Tuning an antibody Fv against a Eubacterium acyl carrier protein

The target was acyl carrier protein from Eubacterium: MRNDIVEILCDINPLLDPDDEDMSIAEFLESKQLMELIARLEDHFDIDIPYDDRNEDNFYSVDTIIELLERLQ

The starting Fv, numbered sequentially along each chain, was: VH: EVQLVQSGAEVKKPGSSVKVSCKASGYTFTKYAISWVRQAPGQGLEWMGEIGPRNGRAYYAQKFQGRVTITADESTSTAYMELSSLRSEDTAVYYCARSQKYYPDYDYWGQGTLVTVSS VL: NFMLTQPHSVSESPGKTVTISCTRSSGKISSQYVQWYQQRPGSAPTTVIYRDSERPSGVPDRFSGSIDSSSNSASLTISGLKTEDEADYYCQSYDFPDPDTVFGGGTKLTVL

The predicted pose of the binder on its target:
């Protein structure tokens, strides 16, 4: 799961450091990139991410994204 | 090959409800959202809401919150839109449209269903 | 939410070029994708541009879409105008992460 999420993130934005704890992924990505991330996660993991879950807290880090995906599976 | 076929035109009285169906074919129903968009005579397009592909969760425009219910039946590949407490200003053509999985754009549309609300 | 403002009507002669604008009232036009739909009388809308500038299969390359960040607007440009292009045109965008989808008011294109 983690490796797949990191690969998707780096494909979307090669400048993003998935290990940078001082930068929110949701803040670092522009809105179009965050939308593409959500779409690719939905497709790859065969899930739906509700609009209420599309927030900075859930998309802060790779770890918070993992927690979100595990809850939605 | 992708088709969205809607139920026929309806004439309704004020205060009643209408339920429009949208039968999907030519694709995997649970892979795409279905949105409902209406168009009053001589007017523009107005988004009403959508239903998510797998989870069946519906999302509504604020204007219609409390009056519209959007549902889906996976076994028949059919989406439904029910509008209650009808008024004359609800007279419109009602479209269903398939939302692209990745982006809210509408690549296939139903033929439209005219709902006329008259006293 | 936000609004998308289009001119009510535009007209131009066959063979010429027309541009239809779509101005966003709040938030950046460039942050969200813009779609364009064509609707002929009595018919359902069809997509002519998606994701700002992409054409679906079967849409001629004389249709093009663009974004102008300085005016906070999107544009649909139709070159080599044909009488069959006479239709209503709607832009559409959204406000991620909100579920709302917004259409412009529509533009009637007349080909004289």
């Amino acid at each position: 799961m983690r490796n797949d999420i990191v690969e998707i993130l780096c494909d979307i934005n090669p400048l993003l450091d998935p290990d940078d704890e001082d930068m929110s992924i949701a803040e670092f990505l522009e809105s179009k990139q965050l939308m593409e991330l959500i779409a690719r996660l939905e497709d790859h993991f065969d899930i739906d991410i509700p609009y209420d879950d599309r927030n900075e807290d859930n998309f802060y880090s790779v770890d918070t994204i993992i927690e979100l995906l595990e809850r939605l599976q | 090959e992708v088709q969205l076929v809607q139920s026929g035109a309806e004439v309704k009285k004020p205060g009643s409800s209408v339920k429009v169906s949208c039968k999907a074919s030519g694709y995997t129903f649970t892979k795409y959202a279905i949105s409902w968009v209406r168009q009053a005579p001589g007017q523009g397009l107005e988004w009403m809401g959508e239903i998510g592909p797998r989870n069946g969760r519906a999302y509504y425009a604020q204007k219609f919150q409390g009056r519209v219910t959007i549902t889906a039946d996976e076994s028949t590949s059919t989406a439904y839109m029910e509008l209650s407490s009808l008024r004359s200003e609800d007279t419109a053509v009602y479209y269903c449209a398939r939302s692209q999985k990745y982006y809210p754009d509408y690549d296939y549309w139903g033929q439209g269903t005219l709902v006329t609300v008259s006293s | 939410n936000f609004m998308l403002t289009q001119p009510h009507s535009v007209s131009e002669s066959p063979g010429k070029t027309v541009t239809i604008s779509c101005t966003r009232s709040s938030g950046k036009i460039s942050s969200q994708y813009v779609q364009w739909y064509q609707q002929r009388p009595g018919s359902a809308p069809t997509t002519v541009i998606y994701r700002d500038s992409e054409r679906p299969s079967g849409v001629p390359d004389r249709f093009s879409g663009s974004i102008d960040s300085s005016s906070n607007s999107a544009s649909l440009t139709i070159s080599g105008l044909k009488t069959e292009d006479e239709a209503d045109y709607y832009c559409q965008s959204y406000d991620f992460p909100d579920p709302d989808t917004v259409f412009g008011g529509g533009t009637k294109l007349t080909v004289l």

Nothing here was measured, as the structures and the binding outcomes drawn from them are all predictions.

In round 1, the affinity of the heavy N55I/R57T/K101Y plus light D52N variant was estimated to be lower than that of the starting template. Heavy Asn55 had made a backbone hydrogen bond to target Asp48, while heavy Arg57, heavy Lys101 and light Asp52 had formed salt bridges with target Asp52, Asp43 and Lys32, respectively. Removing those charges together may have hurt, but the variant had no reliable pose to confirm it.

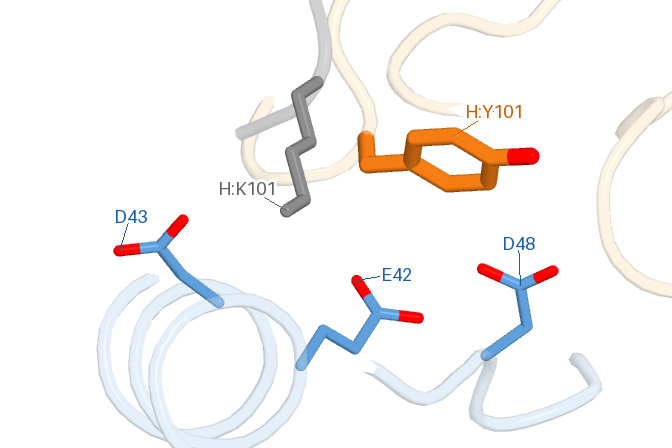
Heavy K101Y is overlaid on the template's pose near target Glu42, Asp43 and Asp48, with the old side chain gray, the new one orange and the target blue. Here and below, any dashes link polar atoms that lie close in one sampled model; the discussion ignores those that don't recur across predictions.

In round 2, heavy Y102V with light P97S was predicted to strengthen binding. In CDR-H3, Tyr102 had rested on target Ala39, whereas valine lay against Met35, Ile38 and Ala39, a nonpolar helix face that plausibly suits a compact, branched side chain. Heavy Tyr103 gained a hydrogen bond to target Glu36, though heavy Tyr59 lost one to the backbone of target Tyr51. In CDR-L3, Ser97 only grazed target Arg54, where proline had packed. Both mutations entered the template, their contributions unresolved.

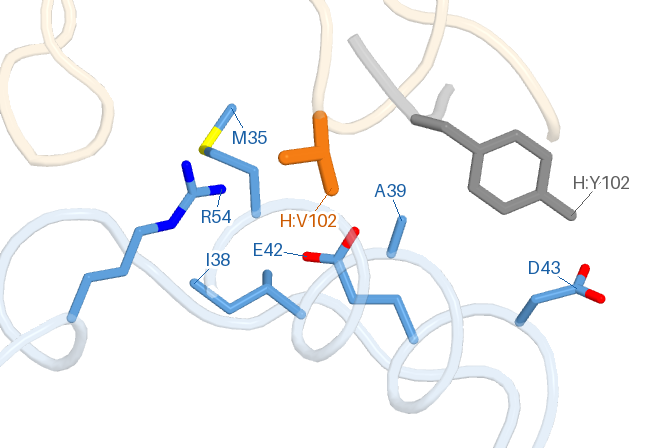
Heavy Y102V is shown with target Met35, Ile38 and Ala39.

Judged against that template, heavy R54S/Y59H/Y103W with light Y94F diminished predicted binding in round 3. Heavy Arg54 in CDR-H2 had paired with target Asp46 and Asp48, which short, neutral serine could hardly reproduce. Heavy Tyr59 had contacted target Tyr51, and the other two tyrosines target Met35. The replacements could not be placed with confidence.

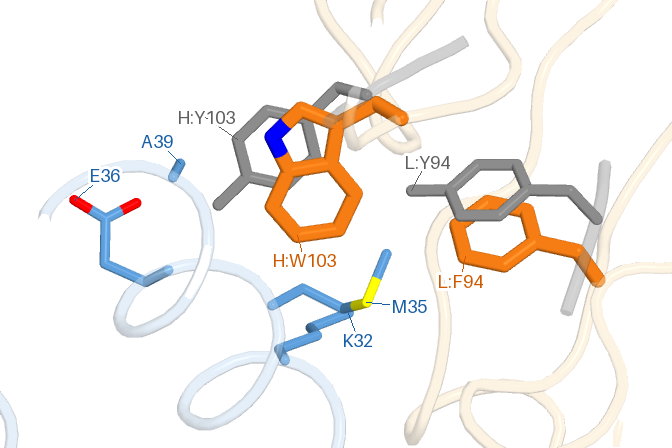
Heavy Y103W and light Y94F are shown with target Met35, Glu36 and Ala39.

In silico, round 4's heavy V102Y with light Y33F/D52N/S97A was expected to lower affinity sharply. It gave up the valine's fit on the target helix and the salt bridge from light Asp52 to target Lys32. With no dependable pose, the loss could not be assigned to any one mutation.

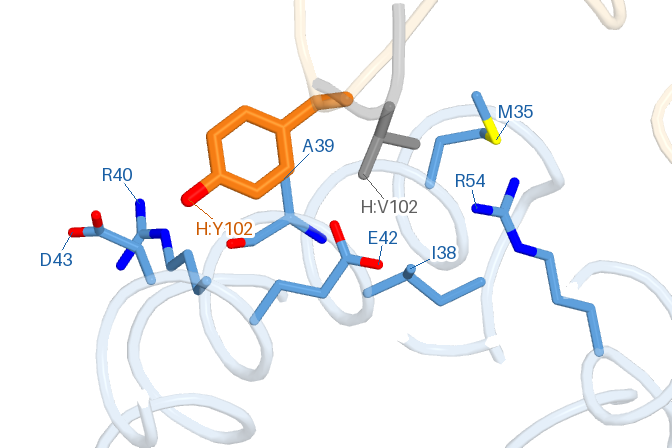
Heavy V102Y is overlaid on the template's pose beside target Met35, Ile38 and Ala39.

In round 5, the complex bearing heavy G52H/N55S/K101P and light D52Q was modelled as far tighter than the template's. In CDR-H2, Asn55 had by now only brushed target Asp48, but serine packed against it and hydrogen-bonded through both side chain and backbone. Heavy His52 lightly touched target Asp48 and Tyr51, where glycine had made no steady contact. Heavy Pro101 and light Gln52 gave up the salt bridges to target Asp43 and Lys32. However, heavy Lys31 picked up Asp43, and heavy Arg54 gained a hydrogen bond to the backbone of target Glu42. A better seated CDR-H2 may have outweighed the lost bridges. All four mutations were carried forward.

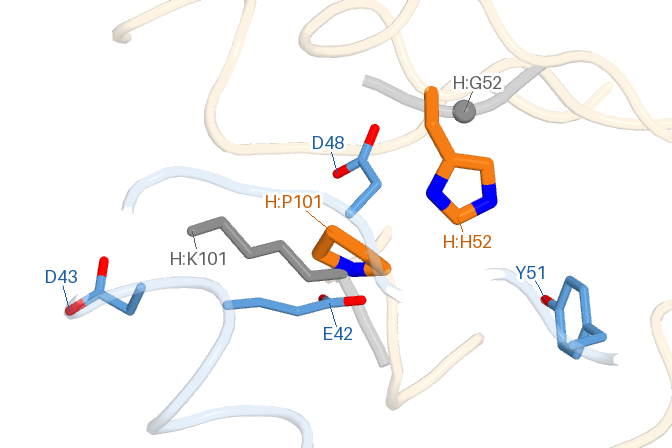
Heavy G52H/K101P is shown with target Glu42, Asp43, Asp48 and Tyr51.

With heavy H52L/V102Y and light Y33F/S97A in round 6, the binder was predicted to underperform the new template badly. Bulky tyrosine again replaced the valine on the target helix, and leucine removed a polar ring near target Asp48. Either could have mattered, but no trustworthy pose emerged.

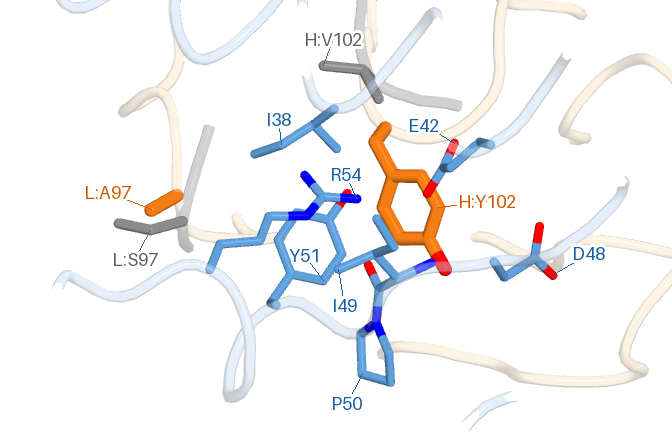
Heavy V102Y and light S97A are overlaid on the template's pose near target Ile38, Tyr51 and Arg54.

In round 7, the affinity of the heavy V102M plus light S31A/Y33E/S97W variant was estimated to be far below the template's. Light Tyr33 in CDR-L1 had lain against target Lys32 and Met35, and glutamate offered no ring for that job. Heavy Met102 and light Trp97 were also larger than the residues they replaced. Lost packing and crowding were both possible, though the pose was too uncertain to tell.

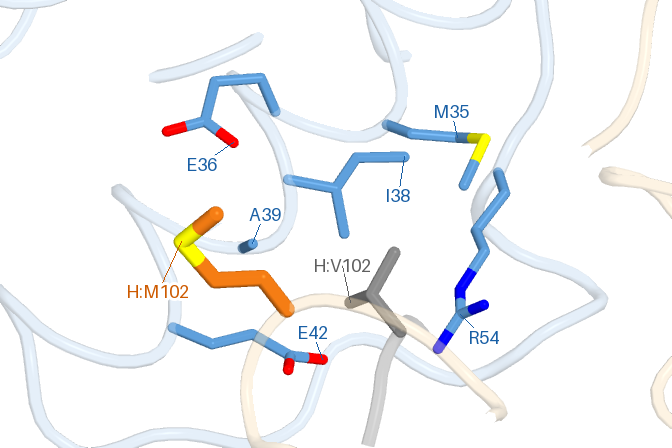
Heavy V102M is overlaid on the template's pose beside target Met35, Ile38 and Ala39.

In round 8, heavy R54Q with light Y33Q/S97W/P99S was predicted to weaken binding greatly. Heavy Arg54 had bonded to the backbone of target Glu42 and Ile47 and paired with Asp46 and Asp48, an acidic patch that neutral glutamine would presumably serve less well. The light Tyr33 ring went too, as did light Pro99, which had rested on target Tyr51. The new contacts could not be established.

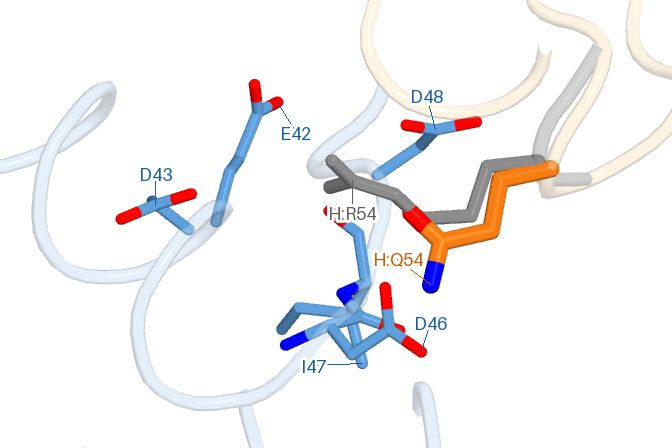
Heavy R54Q is overlaid on the template's pose near target Glu42, Asp46, Ile47 and Asp48.

Against the template, round 9's heavy H52S with light S97P gave much poorer computed binding. Heavy His52 and light Ser97 had only skimmed the target around Tyr51, and the variant had no convincing pose, so the contacts did not explain the drop.

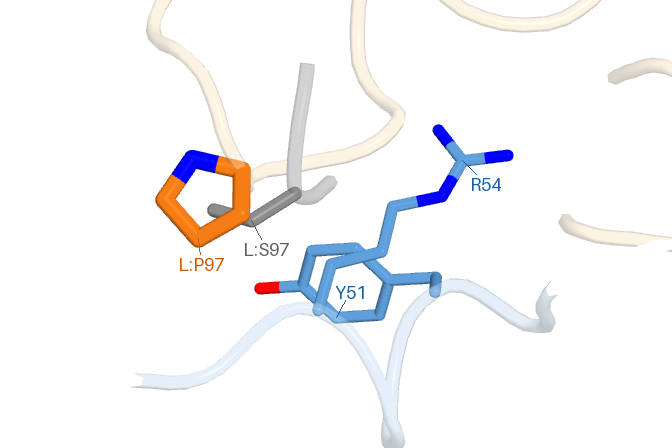
Light S97P is shown with target Tyr51 and Arg54.

In round 10, heavy Y103I with light Y33L was expected to lower affinity steeply. Heavy Tyr103 had covered target Met35 and Ala39 and hydrogen-bonded to Glu36, whereas isoleucine made no lasting contact. Light Leu33 kept target Met35 but lost Lys32, and the backbone hydrogen bond from light Ser30 to that lysine disappeared. The aliphatic replacements seemed to lack the reach and flat surface of the rings.

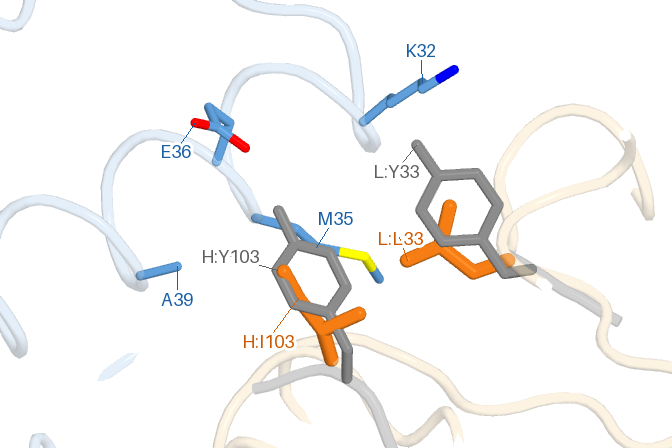
Heavy Y103I and light Y33L are shown with target Lys32, Met35, Glu36 and Ala39.

In round 11, the modelled complex with light Y33F/S97A was about as tight as the template's. Phenylalanine still lay against target Lys32 and Met35, and alanine grazed target Tyr51 and Arg54 as serine had, so neither hydroxyl seemed necessary. This also pointed to heavy H52L/V102Y as the likelier trouble in round 6. The template stayed unchanged.

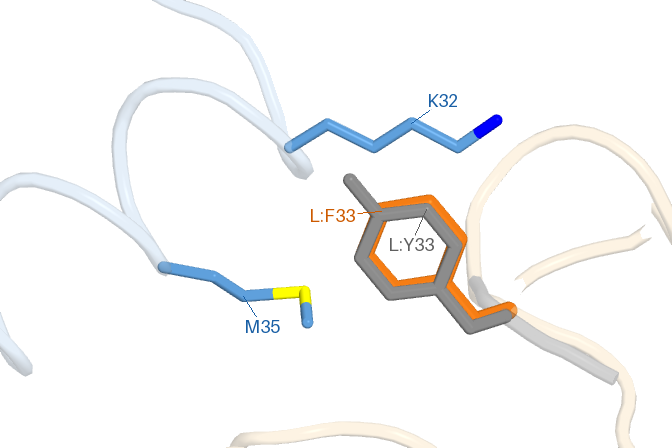
Light Y33F is shown with target Lys32 and Met35.

With heavy A33I/D105E and light Q32D/D95E in round 12, the binder was predicted to outbind the template. Only light position 32 touched the target, and faintly, with aspartate staying near target Ser31 and Lys32 but losing glutamine's brush with Met35. An acid near that lysine may have helped. Yet heavy Lys31 lost its bridge to target Asp43, and heavy Tyr103 its hydrogen bond to target Glu36, so the contacts left the gain unexplained. All four mutations joined the template.

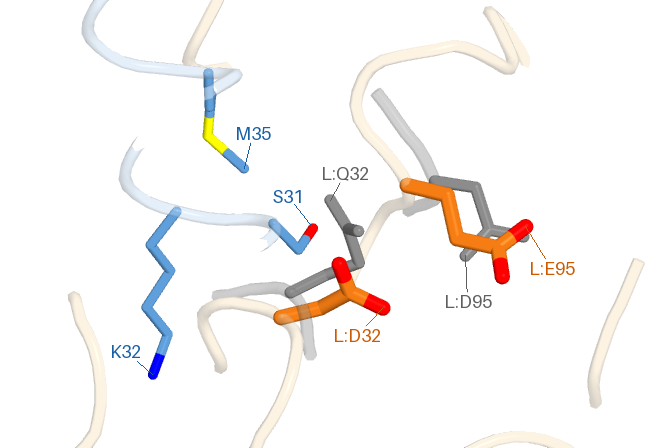
Light Q32D/D95E is shown with target Ser31, Lys32 and Met35.

In round 13, the heavy R57T/Y103L plus light S30T/Y33F variant's estimated affinity was far lower than the updated template's. Heavy Arg57 had leaned on target Pro50, heavy Tyr103 had covered target Met35 and Ala39, and the light Ser30 backbone had bonded to target Lys32. No clear pose was obtained, but the earlier tolerance of light Y33F cast suspicion on the other three mutations.

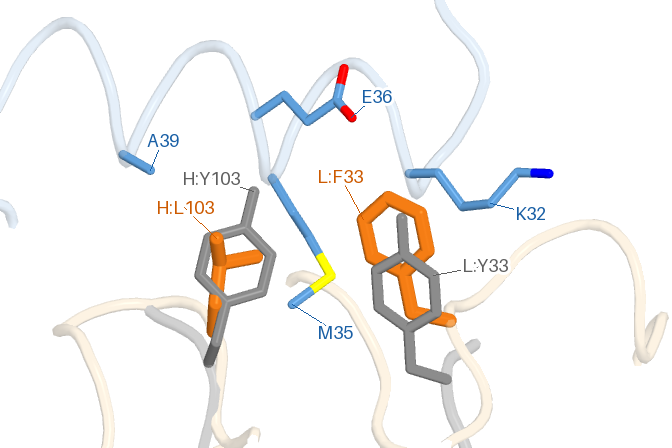
Heavy Y103L and light Y33F are shown with target Lys32, Met35 and Ala39.

In round 14, heavy Y59V with light S97E was predicted to weaken binding severely. Heavy Tyr59 had packed against target Tyr51, which light Ser97 also grazed. Valine may have been too short to reach that ring, or glutamate too large and charged beside it, but the uncertain pose could not settle this.

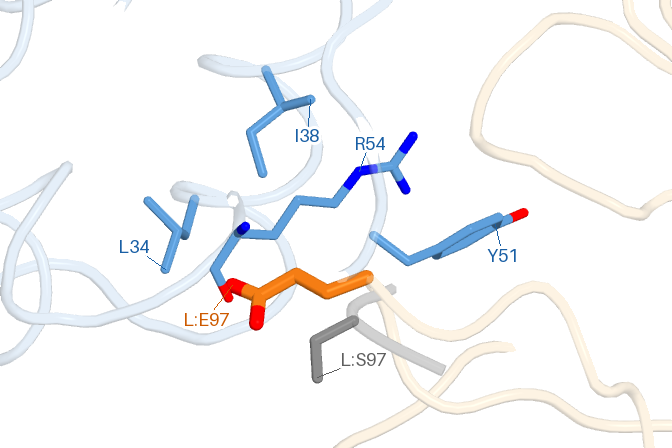
Light S97E is overlaid on the template's pose near target Leu34, Ile38, Tyr51 and Arg54.

Relative to the template, heavy H52G/V102Y diminished predicted binding in round 15. Both mutations restored starting residues. Tyr102 kept target Ala39 but traded Met35 and Ile38 for Glu42 and Asp43, hydrogen-bonding to the latter, while Gly52 lost histidine's faint contacts. Heavy Glu50 let go of target Tyr51, and heavy Ser55 lost its hydrogen bond to target Asp48. New hydrogen bonds from heavy Tyr59 and light Ser31 to the target backbone apparently did not compensate.

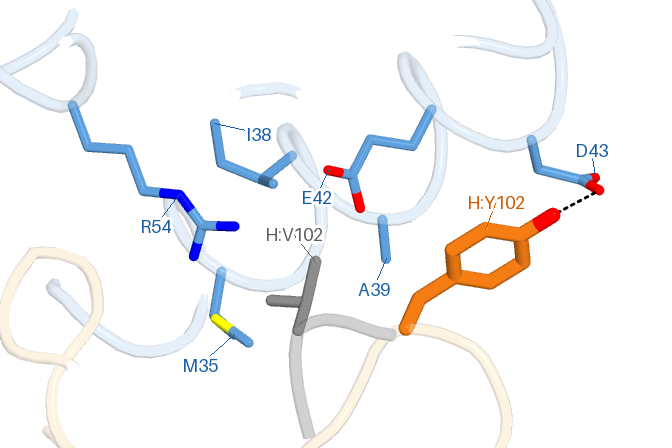
Heavy V102Y is shown with target Met35, Ile38, Ala39, Glu42 and Asp43.

In silico, round 16's heavy H52Y/Y59K/V102S/Y103I was expected to lower affinity drastically. Heavy Val102 and Tyr103 had together covered target Met35, Ile38 and Ala39, and heavy Tyr59 had met target Tyr51. Swapping in a polar serine and dropping both of those rings probably sacrificed nonpolar packing, though the variant could not be positioned reliably.

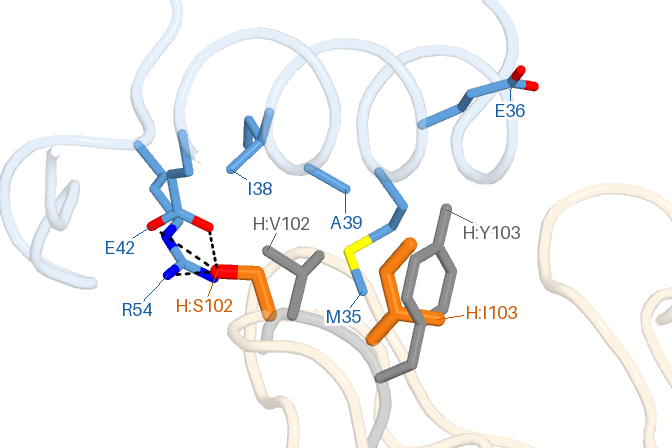
Heavy V102S/Y103I is shown with target Met35, Ile38 and Ala39.

In round 17, the complex bearing heavy S55I/A58T/Y103H and light D32Q was modelled as far looser than the template's. Isoleucine lacked the hydroxyl that heavy Ser55 had offered target Asp48, histidine was smaller and more polar than heavy Tyr103, and light Gln32 removed a charge near target Lys32. Heavy Ala58 had made no steady contact. Without a credible pose, these effects could not be separated.

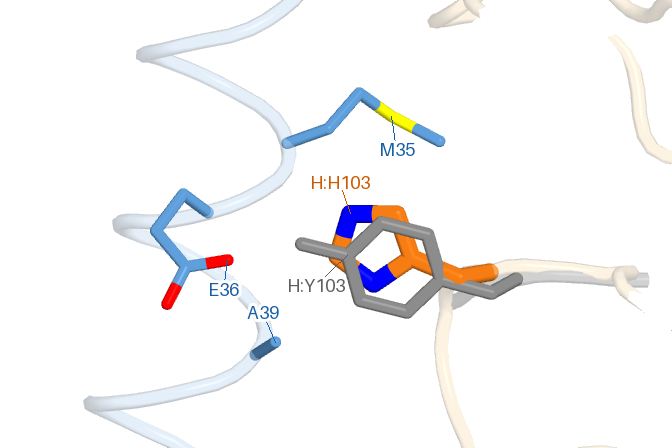
Heavy Y103H is shown with target Met35, Glu36 and Ala39.

The best design overall was the round 12 template, carrying heavy A33I/G52H/N55S/K101P/Y102V/D105E and light Q32D/D52Q/D95E/P97S. It had a confidently modelled interface and was predicted to bind far better than the start.

Its sequence was: VH: EVQLVQSGAEVKKPGSSVKVSCKASGYTFTKYIISWVRQAPGQGLEWMGEIHPRSGRAYYAQKFQGRVTITADESTSTAYMELSSLRSEDTAVYYCARSQPVYPEYDYWGQGTLVTVSS VL: NFMLTQPHSVSESPGKTVTISCTRSSGKISSDYVQWYQQRPGSAPTTVIYRQSERPSGVPDRFSGSIDSSSNSASLTISGLKTEDEADYYCQSYEFSDPDTVFGGGTKLTVL

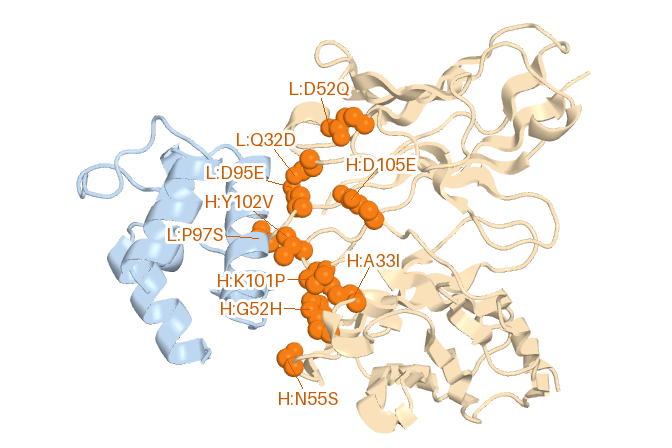
The final complex is shown with the target pale blue, the binder pale orange and the side chains that differ from the start as orange spheres.

Taken together, the predictions favored nonpolar cover for the target helix at Leu34, Met35, Ile38 and Ala39. That came from compact heavy Val102 and the rings of heavy Tyr103 and light Tyr33, Tyr94 and Phe96, with phenylalanine also acceptable at light 33. Along the target's acidic loop, they favored positively charged heavy Arg54 at Asp46 and a small hydrogen bond donor, heavy Ser55, at Asp48. Heavy Arg57 rested on target Pro50, while target Tyr51 was hydrogen-bonded by heavy Glu50 and flanked by heavy Tyr59 and light Pro99.

Variants scored worse whenever they replaced heavy His52, Arg54, Tyr59, Val102 or Tyr103, removed the ring at light 33, or put anything larger than serine at light 97. Those mutations always came in combination, so they are changes to be wary of rather than individually established faults. The starting salt bridges from heavy 101 and light 52, by contrast, appeared expendable when accompanied by a closer CDR-H2 fit.